# Interface swaps in an antibody Fv against the molybdopterin synthase sulfur carrier subunit

The target, molybdopterin synthase sulfur carrier subunit: MDDLGSDIKAVKIKLLFFGSLAESMGEREIEVVLSKGTTISQLLDRFQLSDIVNNGVKVAINGEIIQNHGEIIADSSEVAFLPPFSGG

The starting Fv, with VH and VL each numbered sequentially: VH: QVQLVQSGAEVKKPGSSVKVSCKASGYTFSSANINWVRQAPGQGLEYLGIINLILNYTNYNEKFKGRVTITADKSTSTAYMELSSLRSEDTAVYYCARRLIWGSKSSAGLDVWGQGTMVTVSS VL: DVVMTQSPLSLPVTLGQPASISCRSSQSLVDWDGSNYLYWFQQRPGQSPRRLIYQASNRASGVPDRFSGSGSGTDFTLKISRVEAEDVGVYYCMQSMGSPYTFGQGTKLEIK

The predicted pose of the binder on its target:
């Protein structure tokens, strides 16, 4: 089992940003590499995104809003950051 | 006083590489994206790519077919753009420009530009 | 790529007269939040580009109030209410909706 773990140590995912968040980040779609076993919470902390999520930005994985940020992010996932939808 | 100061002009032969530096001062270096834009003589502006220092992410205009590499050294607050396999049509002024990641709306877009670096590619 | 088309490409203007520059995009620049991700830059002779307008209509700090931006979706306009000698240069629109970011061809403003 250790040898299989050494063969698969990273996952590649897409981060998707929308609205004003996309402009702030400088891109609407960013590809990143994470260690296998990285959780949503760890991703947020690593990239300094925890504060915006705590202030209303939603996290979706492969089109589904995720409330459990302890969930492990799978290879080839699309992780979307959705600002609050408001009229103004 | 926010500044981006670039390295000096370069003259290169076709097939070689050039690396232009962009030293930032007056703000927290890692709080902004550094973007690279070029302008051939008498021509318009052309976007090359970006480095996001929070996400440690780079993205390049595919037009350059993997010839461009953007890097940064946080300890010296300096970003770099390297263009390889130079051709005569790569003769241009190369600019760096920043976008604050967490700034106010008034910091949106490419709000501060370097002075430009002339790169001449000639036989 | 998103194609940005400016008109006119050459704009001779008498001092004190208004000037207007059009920019059209091949796709909508309006994002989820209703904002337009369109910028205007000024490049004076021998200088780096300078941001004039961000998000279509917002004047950047230090830009005189004779400059204004308008438009939405695919059609945008930069206006200078009374052209001054210091306004000579090339004006570019840029979009940040699509990757890569793209610029219009530029509009060269000259005093005639």
């Amino acid at each position: 089992m250790d040898d299989l773990g050494s063969d698969i140590k990273a996952v590649k995912i897409k981060l998707l940003f929308f609205g004003s968040l996309a402009e702030s980040m400088g891109e609407r779609e960013i590809e990143v590499v994470l260690s296998k076993g990285t959780t949503i919470s760890q991703l947020l902390d690593r990239f300094q995104l925890s504060d915006i999520v705590n202030n209303g930005v939603k996290v979706a994985i492969n089109g589904e809003i995720i409330q459990n940020h302890g969930e492990i992010i799978a290879d080839s996932s699309e992780v979307a950051f959705l600002p609050p939808f408001s009229g103004g | 006083q926010v500044q981006l100061v670039q390295s000096g002009a370069e003259v290169k032969k076709p097939g070689s590489s050039v690396k232009v530096s962009c030293k930032a001062s007056g703000y927290t270096f890692s709080s902004a994206n550094i973007n690279w834009v070029r302008q051939a003589p008498g021509q318009g502006l052309e976007y090359l790519g970006i480095i996001n220092l929070i996400l440690n992410y780079t993205n390049y205009n595919e037009k350059f077919k993997g010839r461009v590499t953007i890097t940064a050294d946080k300890s010296t607050s300096t970003a770099y753009m390297e263009l390889s396999s130079l051709r005569s049509e790569d003769t241009a002024v190369y600019y760096c420009a920043r976008r604050l990641i967490w700034g106010s709306k008034s910091s949106a877009g490419l709000d501060v530009w370097g002075q430009g670096t002339m790169v001449t590619v000639s036989s | 790529d998103v194609v940005m088309t400016q008109s006119p490409l050459s704009l001779p203007v008498t001092l004190g007269q208004p000037a207007s520059i059009s920019c059209r995009s091949s796709q909508s620049l309006v994002d989820w939040d209703g904002s337009n991700y369109l910028y205007w830059f000024q490049q004076r002779p021998g200088q780096s580009p300078r941001r004039l307008i961000y998000q279509a209509s917002n004047r950047a700090s230090g830009v005189p109030d004779r400059f204004s931006g308008s438009g939405s979706g695919t059609d945008f306009t930069l206006k200078i209410s009374r052209v001054e000698a210091e306004d000579v240069g090339v004006y570019y629109c840029m979009q940040s909706m699509g990757s890569p970011y793209t610029f219009g061809q530029g509009t060269k403003l000259e005093i005639k």

All structures and binding effects here were computed, not measured in a laboratory.

## VH R99T + VL D31T

In the VH R99T + VL D31T variant, the predicted interaction was weakened. VH R99 had formed a salt bridge with target E23, and VL D31 with target R28. The variant could not be placed reliably, plausibly because neutral threonines cannot supply those charges.

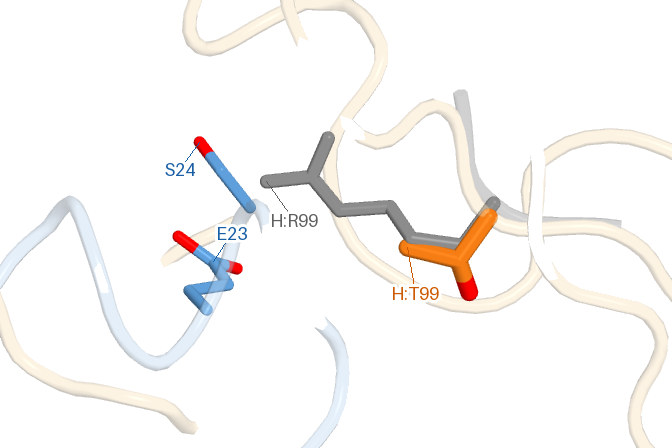
VH R99T near target E23 and S24, overlaid on the earlier pose, with the old side chain gray, the new orange and the target blue. In every panel, a dashed line is a polar contact in that particular model; the text goes by what most predictions agree on, which may be fewer bonds.

## VH L55M + VL S99Q

Predicted binding after VH L55M + VL S99Q was better than at the start. The flexible methionine kept leucine's packing against target M25 and F47 and added I30. The glutamine hydrogen-bonded to the target G26 backbone, where serine had only grazed E27. These gains apparently outweighed a lost hydrogen bond from VL S96 to target R28, and both swaps were kept.

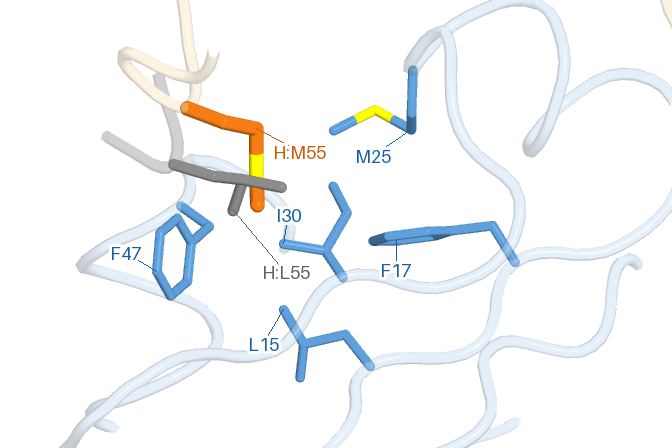
VH L55M among target M25, I30 and F47.

## VH I101S + VH A108I + VL D33F + VL Q99Y

The computed effect of VH I101S + VH A108I + VL D33F + VL Q99Y was strongly detrimental. VH I101, VL D33 and VL Q99 had hydrogen-bonded to target S24, G88 and G26, respectively. Added bulk may have crowded the interface, but no dependable complex emerged to show it.

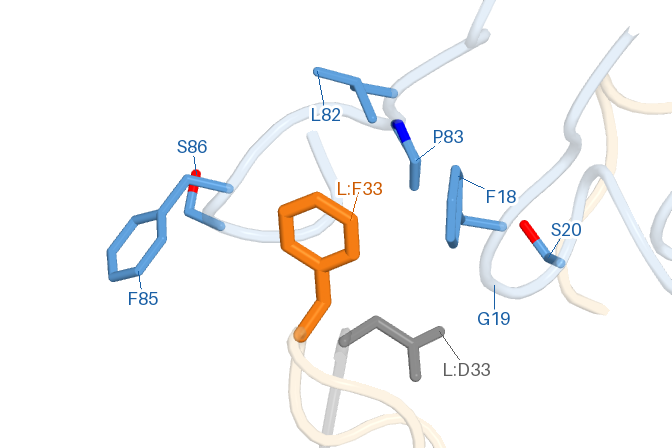
VL D33F near target G19, S20 and P83.

## VH N33L + VL D31N + VL Y37K + VL Y39L

With VH N33L + VL D31N + VL Y37K + VL Y39L, the Fv was expected to bind far less tightly. The original residues had hydrogen-bonded to target S24, G19, S20 and E23, respectively. The new geometry was uncertain, but leucine side chains cannot hydrogen-bond, and asparagine lacks the charge that paired with target R28.

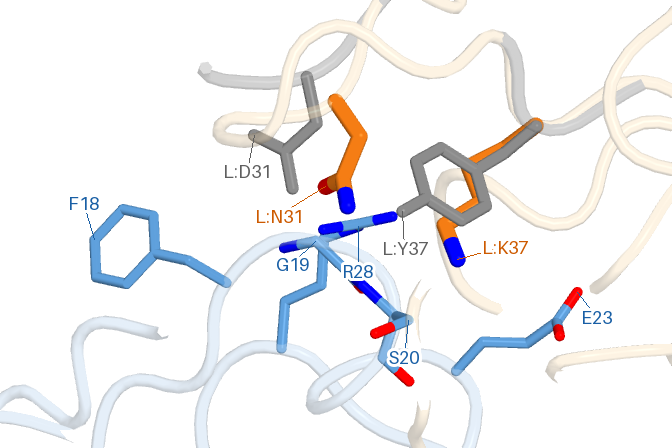
VL D31N + VL Y37K overlaid on the earlier pose, near target G19, S20 and R28.

## VH N52R + VH Y57P + VH R99E + VL D31Q

In the VH N52R + VH Y57P + VH R99E + VL D31Q variant, the modelled interaction was greatly weakened. No convincing placement was found. An acid facing target E23 would probably be repelled, and proline could hardly reproduce tyrosine's packing against target E27 and I30.

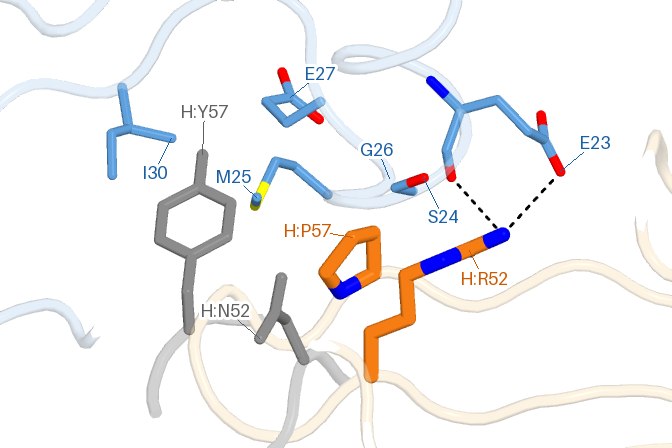
VH N52R + VH Y57P near target M25, E27 and I30.

## VL S35V + VL Y37L

Computed binding after VL S35V + VL Y37L surpassed that of the best design so far. Valine rested against target S20, where serine had made no lasting contact. Leucine gave up tyrosine's hydrogen bond to that residue but packed against it and target E23.

VL W32 also gained hydrogen bonds to the target backbone at P83 and S86, while VL Y39 and VL S96 lost theirs to target E23. The first VL loop seems to have settled more snugly, and both swaps were carried forward.

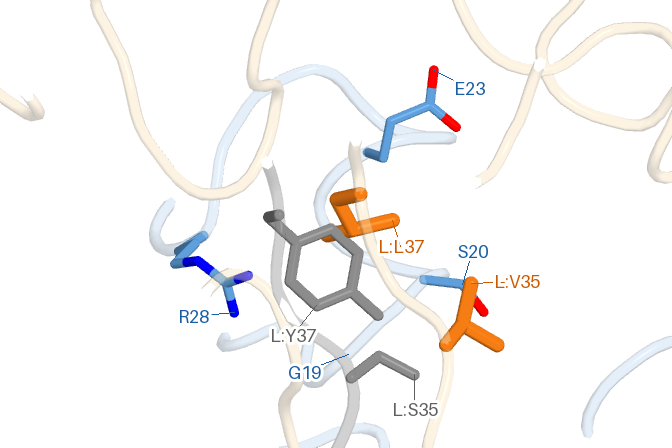
VL S35V + VL Y37L beside target G19, S20 and E23.

## VH Y57N + VH R99K + VL D33E + VL S96D

The predicted effect of VH Y57N + VH R99K + VL D33E + VL S96D was severely unfavorable. VL S96 had touched target E23, so aspartate there may have been repelled. The ring covering target E27 and I30 was also gone, though no trustworthy structure resulted.

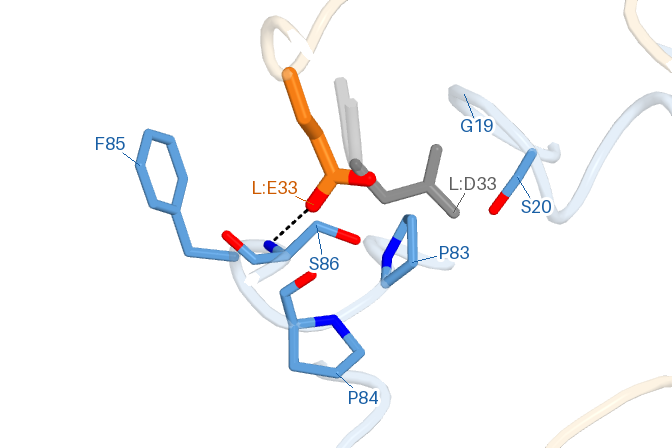
VL D33E near target G19, S20 and P83.

## VH N52L + VH R99H

With VH N52L + VH R99H, the Fv was predicted to bind less tightly. Leucine traded a hydrogen bond to the target M25 backbone for packing against M25 and I30. Histidine hydrogen-bonded to the target backbone at E23 and S24, but arginine's salt bridge was lost. The new contacts apparently did not compensate.

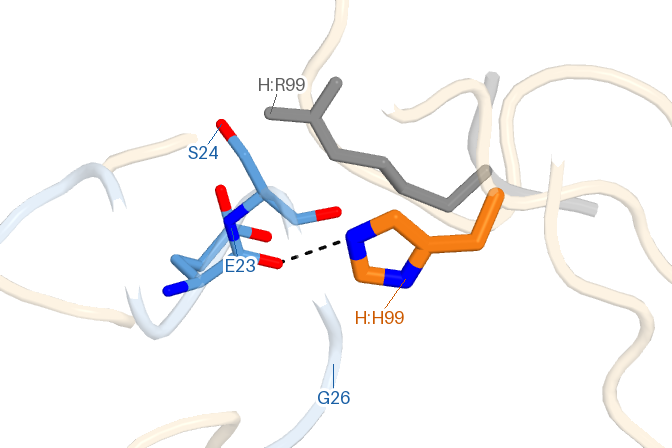
VH R99H beside target E23, S24 and G26.

## VL D33T + VL V35T

In the VL D33T + VL V35T variant, the computed interaction was much weaker. The aspartate had hydrogen-bonded to both the backbone and side chain of target S20, with the valine packed alongside. Threonines may have upset this close fit, although their placement was unresolved.

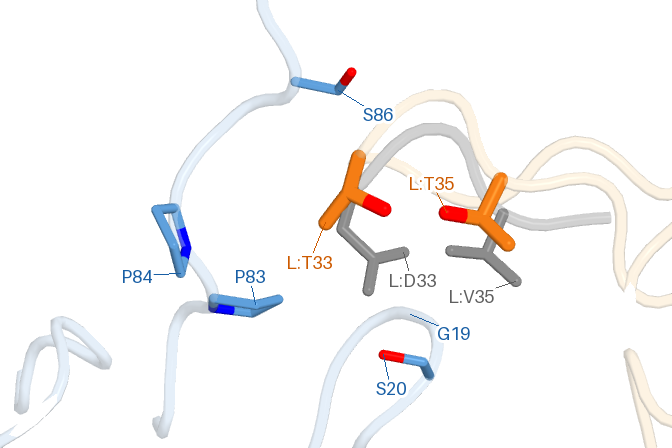
VL D33T + VL V35T near target G19, S20 and P83.

## VH R99Y + VL W32L

Modelled binding after VH R99Y + VL W32L fell below that of the best design so far. Tyrosine offered target E23 a hydrogen bond in place of a salt bridge. Tryptophan had spanned target F18, L82, P83 and F85, whereas leucine reached only F18 and was probably too small for this hydrophobic patch.

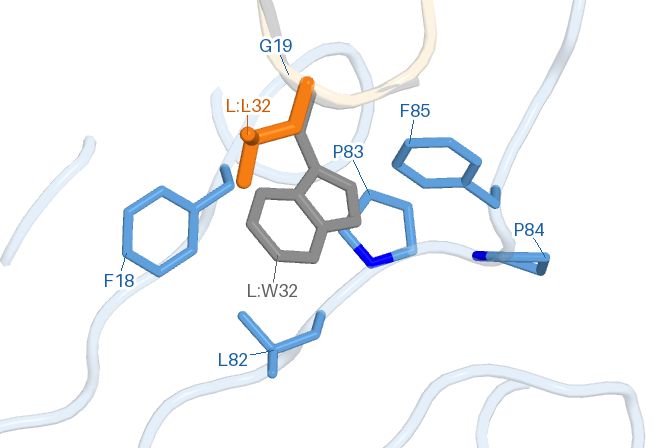
VL W32L near target F18, L82, P83 and F85.

## VH W102K + VL L37H

The effect of VH W102K + VL L37H on predicted binding was detrimental. Tryptophan had covered target M25, L49 and I52, a nonpolar surface where charged lysine found no stable hold. Histidine gained a hydrogen bond to target E23, seemingly too little in return.

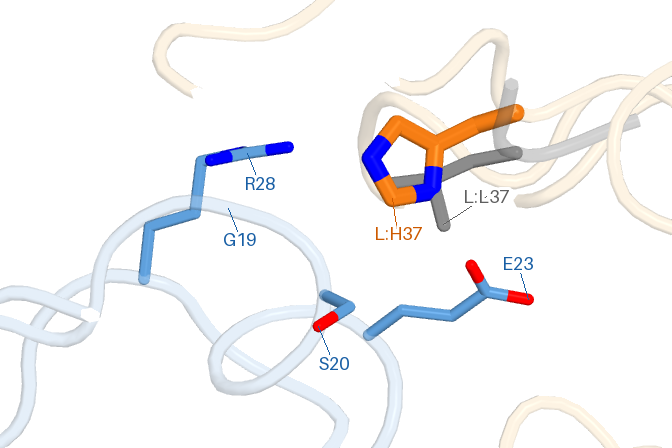
VL L37H beside target G19, S20 and E23.

## VL W32E + VL Y101H

With VL W32E + VL Y101H, the Fv was expected to hold the target far more loosely. Glutamate formed a salt bridge with target R28 but kept only F18 of the hydrophobic patch. Histidine lost tyrosine's glancing contacts with target E23 and G26. An extra charge pair apparently could not replace broad aromatic packing.

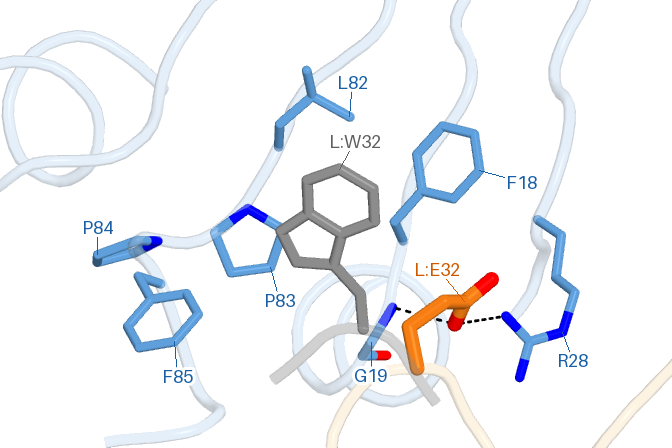
VL W32E near target F18, R28 and F85.

## VH A108H + VL Q99T

In the VH A108H + VL Q99T variant, the predicted interaction was sharply weakened. The complex was poorly defined. Threonine was probably too short for glutamine's hydrogen bond to target G26, and histidine may have been cramped where alanine brushed target E23.

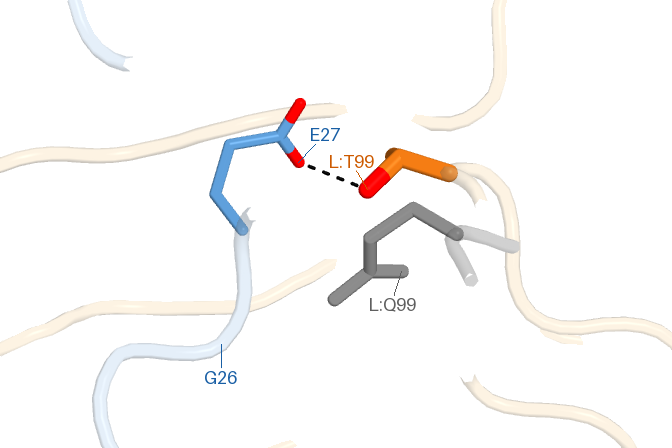
VL Q99T near target G26 and E27.

## VH W102F + VL G34Y + VL S96R + VL M97Y

Predicted binding after VH W102F + VL G34Y + VL S96R + VL M97Y was far better than that of the best design so far. VL R96 added a salt bridge to target E23 and a hydrogen bond to its backbone. VL Y34 lay against target F85 and G87, where glycine had only skimmed S86.

VH F102 still covered target M25, L49 and I52, and VL Y97 preserved methionine's contacts with target R28. The added charge pair and packing are plausible causes, though no swap was tested alone. All four were kept.

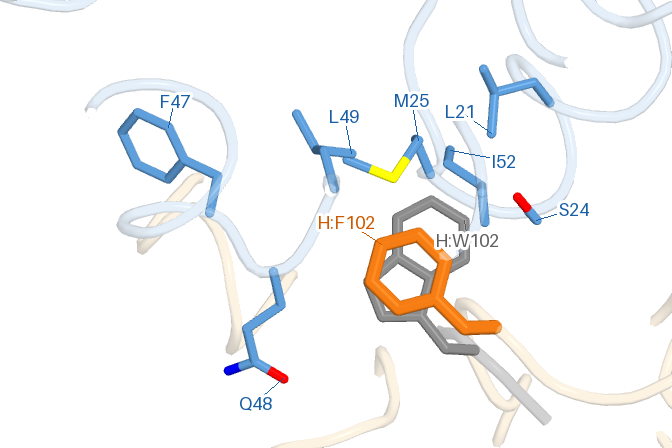
VH W102F among target M25, Q48, L49 and I52.

## VH A108I + VL D31I

The modelled effect of VH A108I + VL D31I was very damaging. No reliable arrangement emerged, but isoleucine's side chain could provide neither aspartate's salt bridge to target R28 nor its hydrogen bond to target G19. Bulk at VH 108 may again have contributed.

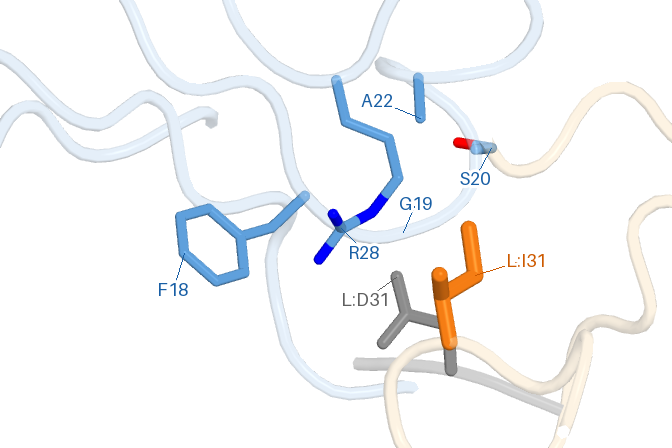
VL D31I near target G19 and R28.

## VH R99S + VL Y97L

With VH R99S + VL Y97L, the Fv was predicted to bind less well. Serine lost arginine's contacts with target E23 and S24. Leucine kept the backbone hydrogen bond to target R28 but not the packing. New hydrogen bonds from VL Y39 and VL Q55 to target E23 apparently fell short of compensating.

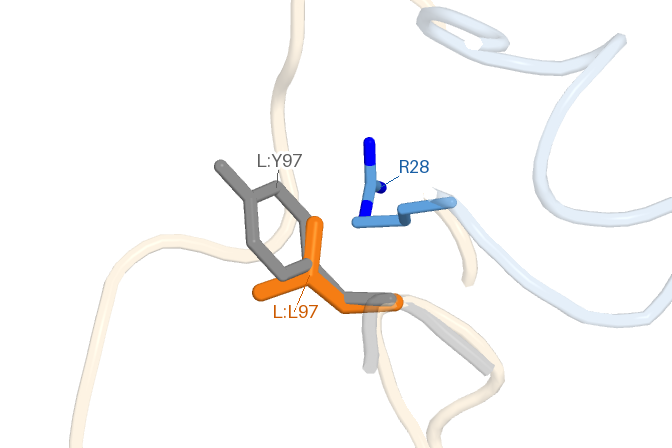
VL Y97L beside target R28.

## The final design and what the target wants

The best design overall carried VH L55M + VH W102F + VL G34Y + VL S35V + VL Y37L + VL S96R + VL M97Y + VL S99Q, and its predicted binding was far better than at the start.

Its sequence: VH: QVQLVQSGAEVKKPGSSVKVSCKASGYTFSSANINWVRQAPGQGLEYLGIINLIMNYTNYNEKFKGRVTITADKSTSTAYMELSSLRSEDTAVYYCARRLIFGSKSSAGLDVWGQGTMVTVSS VL: DVVMTQSPLSLPVTLGQPASISCRSSQSLVDWDYVNLLYWFQQRPGQSPRRLIYQASNRASGVPDRFSGSGSGTDFTLKISRVEAEDVGVYYCMQRYGQPYTFGQGTKLEIK

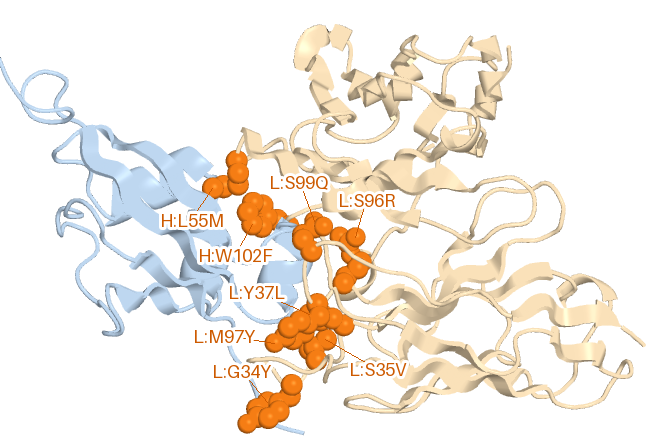
The final complex, with the target pale blue, the Fv pale orange and the changed side chains as orange spheres.

The predictions favored complementary charges: arginines at VH 99 and VL 96 for target E23, and aspartate at VL 31 for target R28. They also favored covering both hydrophobic patches, with VL W32 and VL Y34 around target F85, and VH M55 and an aromatic VH 102 around target M25. Between these, VL D33 and VL Q99 supplied hydrogen bonds to target S20 and G26, while aliphatic side chains suited VL 35 and 37.

Because swaps always came in groups, each preference is an inference. With that caveat, the predictions argued against replacing VH R99, VL D31 or VL D33 even conservatively, shrinking VL W32, putting charge on the hydrophobic patches, adding acids near target E23, or enlarging VH A108.